The target was an HPt domain-containing protein from Novosphingobium: MDLIDRELTLSQFEALPPEVVAPLCEATASDLREWSLRLLEAVVAEDPEAVRRARHSLKGLCANFGADSVMQHAGGDLRPPEARARFQDCIEATITAVLAIAAPLIPQ

The starting antibody Fv, with heavy (HC) and light (LC) chains each numbered sequentially, was: VH: EVQLVQSGAEVKKPGSSVKVSCKASGYTFNDYYISWVRQAPGQGLEWMGVIITRIGYTNYAQKFQGRVTITADESTSTAYMELSSLRSEDTAVYYCARNEFHGQAAILYWGQGTLVTVSS VL: NFMLTQPHSVSESPGKTVTISCTRSSGSIGRQSVQWYQQRPGSAPTTVIYEGSERPSGVPDRFSGSIDSSSNSASLTISGLKTEDEADYYCQSSELPYSPLVFGGGTKLTVL

Predicted complex (target, then binder):
């Protein structure tokens, strides 16, 4: 299961003016963290509608980068604390991978 | 409740400009993108452009490049679309629409539309 | 860049089922989400399907959407047709999140 689709992710950022890449990366990281936190909170609160909404938002974000590993974890059983921890690790690894692809495109 | 409320209908002469506003409410304005879509009488839906409200980045359909300017003002939660050098074929209903899913192209909320009539 | 092709019109009797197709000219239909909009005369569009098959709150479950990778198409299916379903229907997708939204040409549904 791939962490991201490198070609898709690179193509997203290469199409943008260089001055937009850094702020878009910040927004992307913020959005991934926000919705992952909302998903985990919804699971702990046993709120299935909030779970559904958070999964939908993560699906949209993940499609931008082919982030299949995040979606596999997000769609699984997140009630065990160790499953939630693995999901959070996957989110942070995904953010790191996206930023690594974007970094050469950001002006100094 | 998410709402997008647009400015009223306009009648314009060829060669002039029009600026349509789209006031958003019921959500955090900079969390979502705004697209503009128009529809000429009896025709289909035509995308004009999008603004990423948080960072001010715009992307315009090639057909409108050089004539359209999309802007946003977070302090008033309002997006604007300005179309210059108007011609009779620019007569259309202009819609603002909120892009969903943090960069996905899905739209769940549409403005009510603004009729712009261009006549001599 | 790609196009989405819809039939110009479809018709069917009340209570029956209609399916409206949306075929993508290049690139995979499944790579990006597909939306369906309903537009009654004189009104703004409203969303009846997003993400290929999801229904917004308030949309009856007789509206359904599907993707067929083999024909590179999406479909909107409306069962139990009612006269109020008479409208124009547009499919829509995009290449990338910051890319142009691409609309199909629209399909006029007549309920006879």
């Amino acid at each position: 299961m791939d962490l991201i689709d490198r070609e898709l992710t690179l193509s997203q950022f290469e199409a943008l003016p260089p001055e937009v890449v850094a702020p878009l990366c910040e927004a992307t990281a913020s959005d991934l963290r926000e919705w992952s936190l909302r998903l985990l909170e919804a699971v702990v609160a046993e709120d299935p509608e909030a779970v559904r909404r958070a999964r939908h938002s993560l699906k949209g974000l993940c499609a931008n980068f082919g982030a299949d590993s995040v979606m596999q974890h997000a769609g699984g059983d997140l009630r065990p604390p160790e499953a939630r921890a693995r999901f959070q690790d996957c989110i942070e690894a995904t953010i790191t991978a996206v930023l690594a692809i974007a970094a050469p495109l950001i002006p100094q | 409740e998410v709402q997008l409320v647009q400015s009223g209908a306009e009648v314009k002469k060829p060669g002039s400009s029009v600026k349509v506003s789209c006031k958003a409410s019921g959500y955090t304005f900079n969390d979502y993108y705004i697209s503009w879509v128009r529809q000429a009488p009896g025709q289909g839906l035509e995308w004009m452009g999008v603004i990423i409200t948080r960072i001010g980045y715009t992307n315009y359909a090639q057909k409108f490049q050089g004539r359209v300017t999309i802007t946003a003002d977070e302090s008033t939660s309002t997006a604007y679309m300005e179309l210059s050098s108007l011609r009779s074929e620019d007569t259309a209903v202009y819609y603002c629409a909120r892009n969903e899913f943090h960069g996905q192209a899905a739209i769940l909320y549409w403005g009510q539309g603004t009729l712009v009539t261009v006549s001599s | 860049n790609f196009m989405l092709t819809q039939p110009h019109s479809v018709s069917e009797s009340p209570g029956k089922t209609v399916t409206i197709s949306c075929t993508r000219s290049s690139g995979s239909i499944g790579r990006q989400s597909v939306q369906w909009y309903q537009q009654r005369p004189g009104s703004a569009p409203t969303t009846v399907i997003y993400e290929g098959s999801e229904r917004p709150s308030g949309v009856p479950d007789r509206f359904s959407g599907s993707i067929d990778s083999s024909s590179n198409s999406a479909s909107l299916t409306i069962s139990g047709l009612k006269t109020e379903d008479e409208a124009d229907y547009y499919c829509q997708s995009s290449e990338l999140p910051y890319s142009p939204l691409v609309f199909g040409g629209g399909t006029k549904l007549t309920v006879l």

Every structure and every effect on binding here was predicted by computer, not measured.

The first mutant combined HC I55D, HC F101I and LC Y98Q. HC I55 lay against target P23 and L24, HC F101 grazed target G60 and L61, and LC Y98 brushed target Q12, L16 and L24. Computed binding went down sharply, and no reliable pose emerged. A charge facing proline and leucine may have been costly.

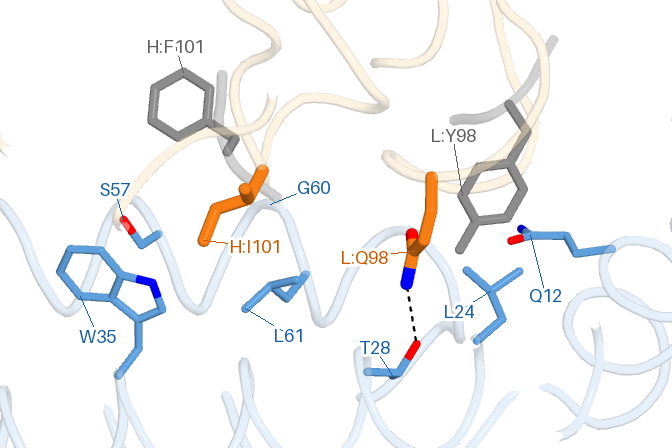
HC F101I and LC Y98Q near target Q12, L24 and L61, with old side chains gray, new ones orange and target residues blue. Here and below, any dashes link polar atoms that lie close in one sampled model; the description keeps to bonds found in a majority of the models.

Next came HC Y57S, HC H102Y and LC E54Y. HC Y57 covered target L16, P17 and V20, while the other two met target L61 and H56, respectively. The mutant scored level with the start, which remained the working design. The binder shifted: HC S57 hydrogen-bonded to target E26, HC Y102 met target H56, and HC D31 formed a salt bridge with target R38. New contacts apparently offset lost ones.

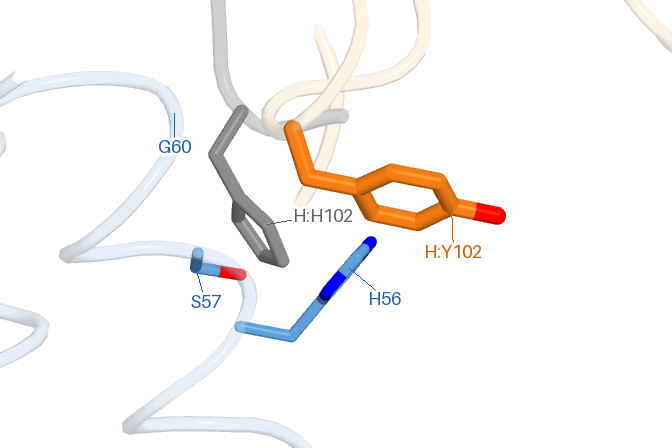
HC H102Y near target H56, S57 and G60, with the old binder overlaid on the new pose.

The third mutant carried HC F101P, G103N and Q104F, in a loop that skimmed target G60, L61, A63 and N64. The modelled interface deteriorated badly. The binder could not be placed with confidence, perhaps because adding proline and removing glycine distorted the loop.

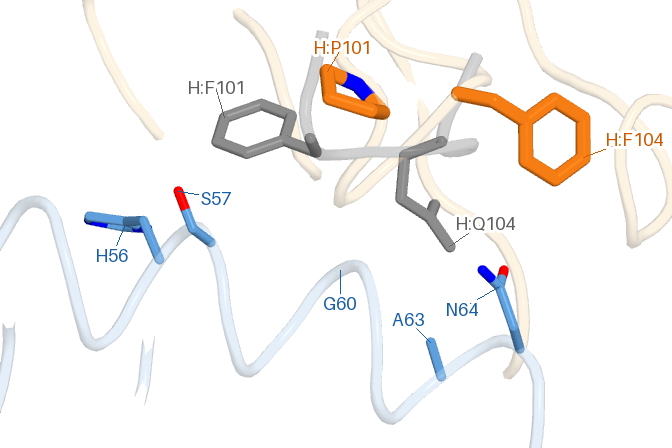
HC F101P and Q104F, laid onto the earlier pose, near target G60, A63 and N64.

Then came HC F101N, LC R31K and LC E51A. The first two positions made only glancing contacts, but LC E51 hydrogen-bonded to target H56 and leaned on target K59. The set was predicted to be harmful. Neither new LC residue held a contact, and the pose moved, separating HC H102 from target L61. Losing the glutamate's bond or the aromatic ring could have loosened it.

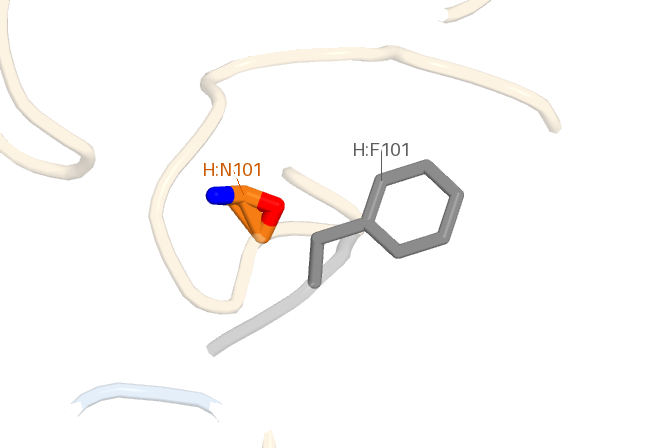
HC F101N, with the old binder overlaid on the new pose.

What about HC D31S, HC Q104R and LC P97S? HC D31 had no steady partner, HC Q104 skimmed the surface, and LC P97 rested on target Q12 and N64. The modelled interaction got weaker. With the pose uncertain, lost proline packing was only a possible cause.

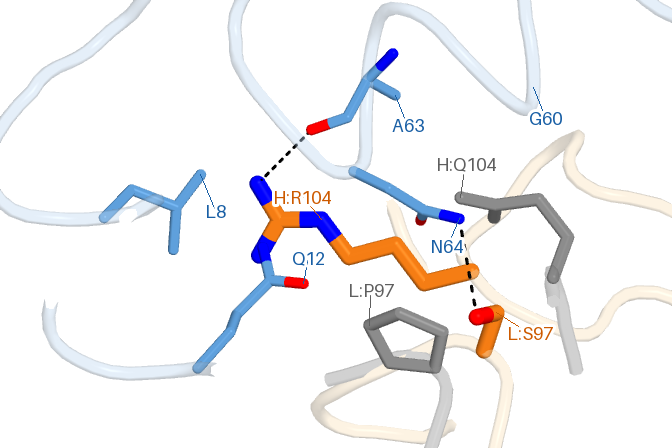
LC P97S and HC Q104R near target Q12, A63 and N64.

The sixth mutant paired LC P97N, at that same proline, with HC R54F, where arginine lay on target A27 and formed a salt bridge with target D31. Computed binding held steady. HC F54 spread over target P23, L24 and A27, LC N97 hydrogen-bonded to target N64, and HC H102 picked up target D31, plausibly compensating for the bridge.

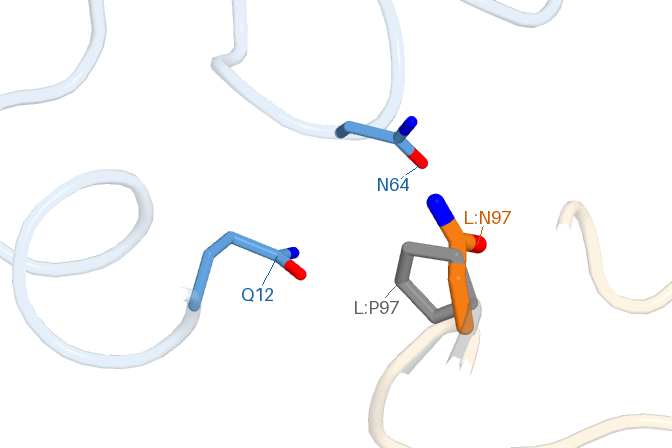
LC P97N beside target Q12 and N64.

HC R54K and LC E54Y revisited that arginine and the glutamate beside target H56. The pair was predicted to be harmless, though no improvement. Lysine kept the salt bridge and tyrosine still met target H56, so each seemed to do its predecessor's job.

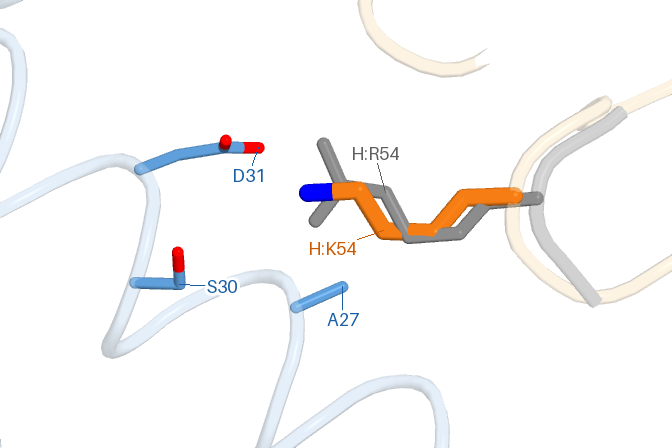
HC R54K beside target A27, S30 and D31.

In the eighth mutant, HC Y33K and F101P replaced rings that lightly touched the target, the first at L24 and the second at G60 and L61. It scored below the working design and gave no dependable pose. Both mutants containing HC P101 had now lost ground, suggesting a poor fit for proline, although it was never tried alone.

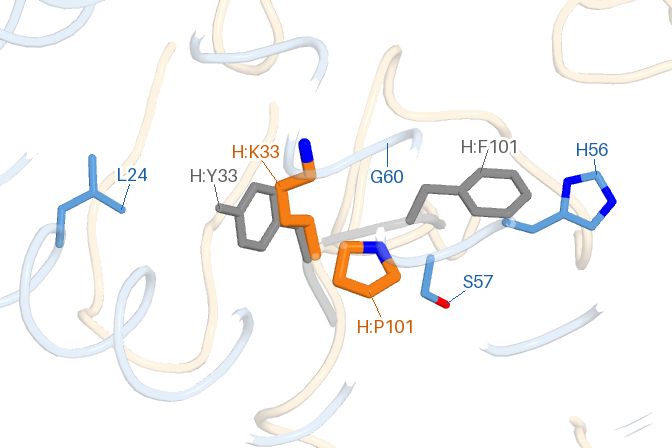
HC F101P and Y33K, laid onto the earlier pose, near target L24 and G60.

HC F101L and H102Y altered two neighbours facing target L61. The modelled interaction stayed about as strong. HC L101 settled against target L61 and bonded through its backbone to target N64, while HC Y102 hydrogen-bonded to target H56. Why these contacts brought no gain was unclear.

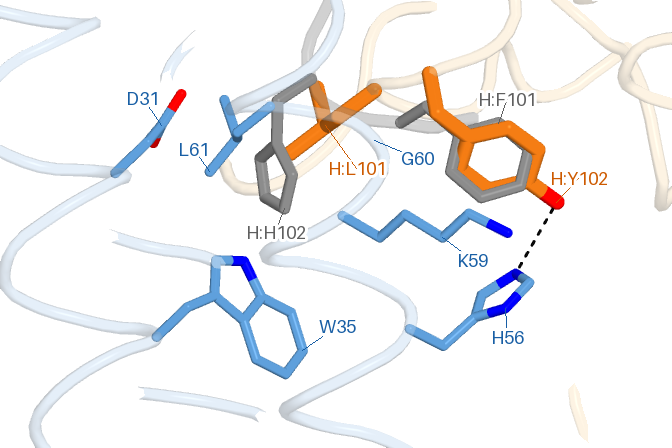
HC H102Y and F101L near target H56, G60 and L61, with the old binder overlaid on the new pose.

Still built on the starting sequence, the tenth mutant carried HC Y33K, LC L96Y and LC Y98F. LC L96 sat on target Q12, and both outgoing tyrosines only brushed the target, each reaching L24. Computed binding went up greatly, and this became the working design. LC Y96 covered target L8, S11 and Q12, LC F98 pressed against target Q12 and L24, and HC K33 had no steady partner. Elsewhere, HC F101 met target L24, while HC H102 and the HC G103 backbone hydrogen-bonded to target D31 and N64, respectively. Shedding a hydroxyl may have let LC F98 sit closer to the nonpolar surface, but no mutation could be credited alone.

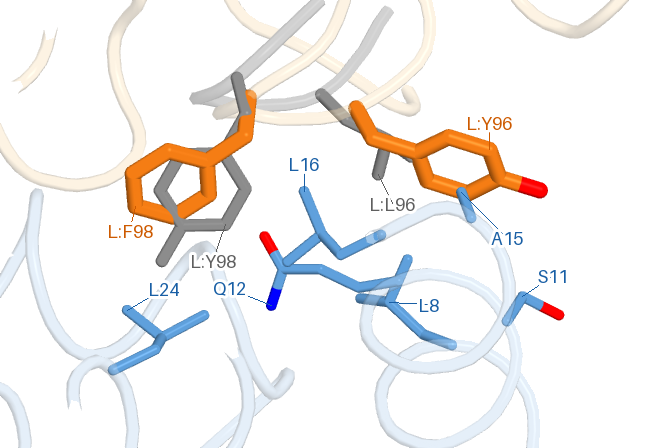
LC Y98F and L96Y near target L8, S11, Q12 and L24.

HC R54H and H102V followed. The arginine paired with target D31, while the histidine hydrogen-bonded to target D31 and N64 and lay against target L61. The mutant scored far below the working design. In a shifted pose, HC H54 lost touch with the target, and HC V102 met target A27, bonding to target D31 only through its backbone. Removing both side-chain partners of that aspartate was a likely cause.

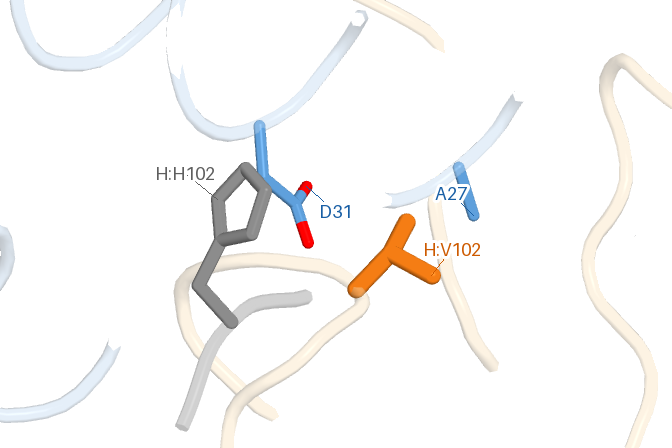
HC H102V near target A27 and D31, with the old binder overlaid on the new pose.

The twelfth mutant, HC H102D, HC G103N and LC Y96K, replaced that histidine, the glycine bonded to target N64, and the tyrosine over target L8, S11 and Q12. The modelled interaction became much weaker. No trustworthy pose was found, but an aspartate near target D31 might well have been repelled.

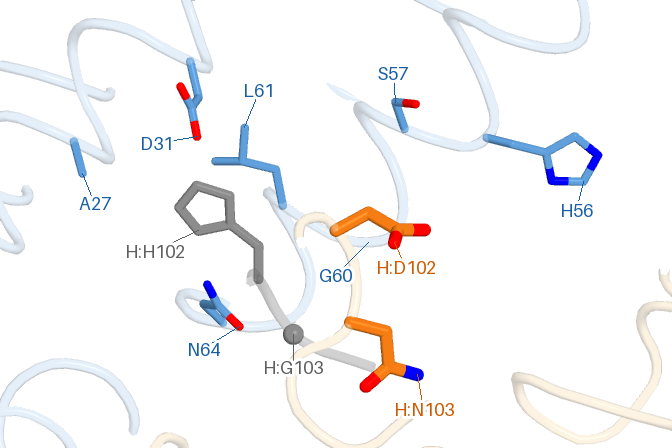
HC H102D and G103N, laid onto the earlier pose, near target D31, L61 and N64.

HC N99G changed a residue with no steady target contact, and alongside it LC Y96L returned that same tyrosine to leucine. The modelled interface improved, and both mutations entered the working design. LC L96 now rested only on target S11, and HC G99 had no steady partner either, so these contacts did not explain the gain. Glycine may have helped its loop settle.

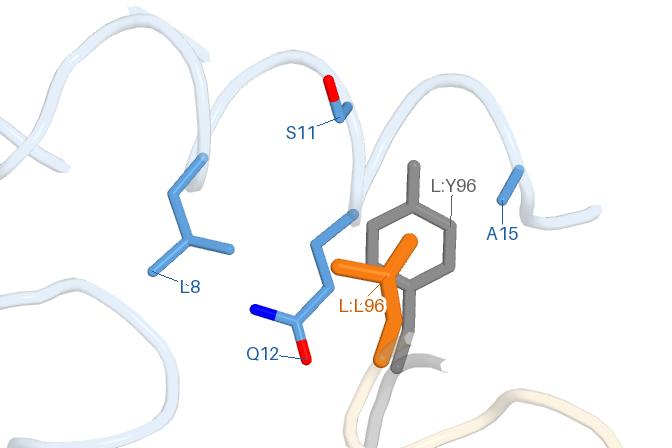
LC Y96L near target L8, S11 and Q12.

Next were HC G103R, LC P97I and LC F98N. The glycine's backbone bonded to target G60 and N64, the proline met target Q12 and N64, and the phenylalanine covered target Q12, L16 and L24. Computed binding went down. HC R103 reached target H56 and LC I97 kept the proline's partners, but LC N98 retained only target L16, and HC H102 traded its side-chain bond to target N64 for a backbone one. Reduced nonpolar packing probably contributed.

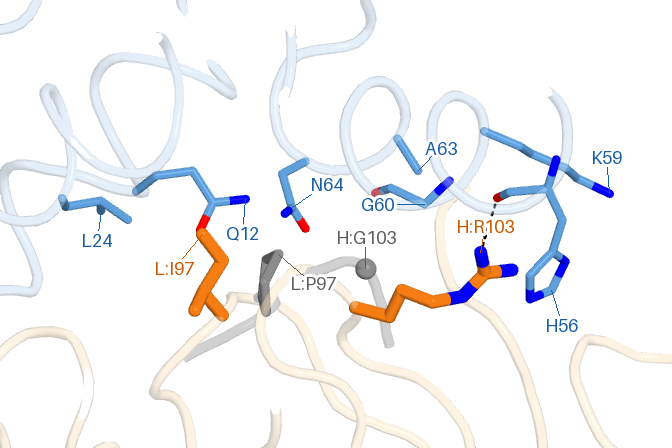
HC G103R and LC P97I near target Q12, H56, G60 and N64.

HC R54L and LC F98M replaced the arginine paired with target D31 and the ring over target Q12, L16 and L24. Together they were predicted to be very harmful, and the pose became uncertain. Leucine could not form the salt bridge, and flexible methionine may have been a poor substitute for a flat ring.

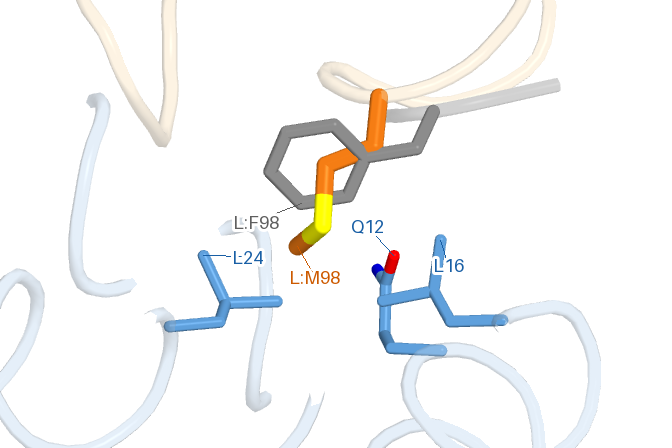
LC F98M near target Q12, L16 and L24.

The best design was therefore the thirteenth mutant, which carried HC Y33K, HC N99G and LC Y98F and scored far above the start: VH: EVQLVQSGAEVKKPGSSVKVSCKASGYTFNDYKISWVRQAPGQGLEWMGVIITRIGYTNYAQKFQGRVTITADESTSTAYMELSSLRSEDTAVYYCARGEFHGQAAILYWGQGTLVTVSS VL: NFMLTQPHSVSESPGKTVTISCTRSSGSIGRQSVQWYQQRPGSAPTTVIYEGSERPSGVPDRFSGSIDSSSNSASLTISGLKTEDEADYYCQSSELPFSPLVFGGGTKLTVL

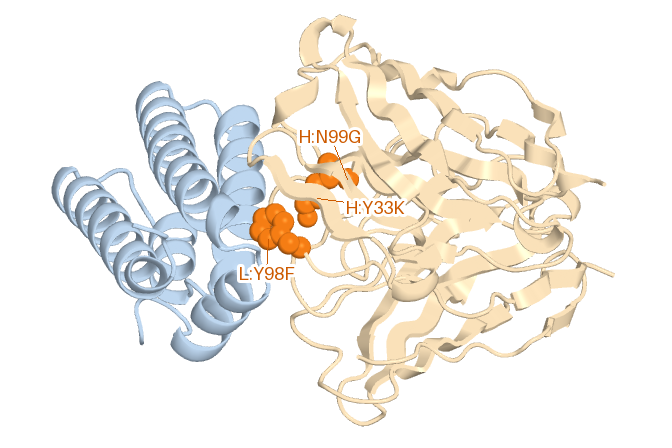
The final complex, with the target pale blue, the binder pale orange and side chains that differ from the start as orange spheres.

So what did this target want? The predictions favored nonpolar side chains over its patch from L16 to A27: HC I55, Y57 and F101, plus phenylalanine at LC 98. Beside these, LC L96 and P97 covered target S11 and Q12. Target D31 called for a positive or hydrogen-bonding partner, supplied by HC R54 and H102, and lysine could stand in for the arginine in the starting design. Glycine at HC 103 offered backbone bonds to target G60 and N64, while HC K33 and G99 accompanied gains without steady contacts of their own.

Since mutations always came in groups, the warnings were tentative. The predictions argued against aspartate at HC 55 or 102, proline at HC 101, larger residues at HC 103, nonaromatic residues at LC 98, and removing both side-chain partners of target D31 at once.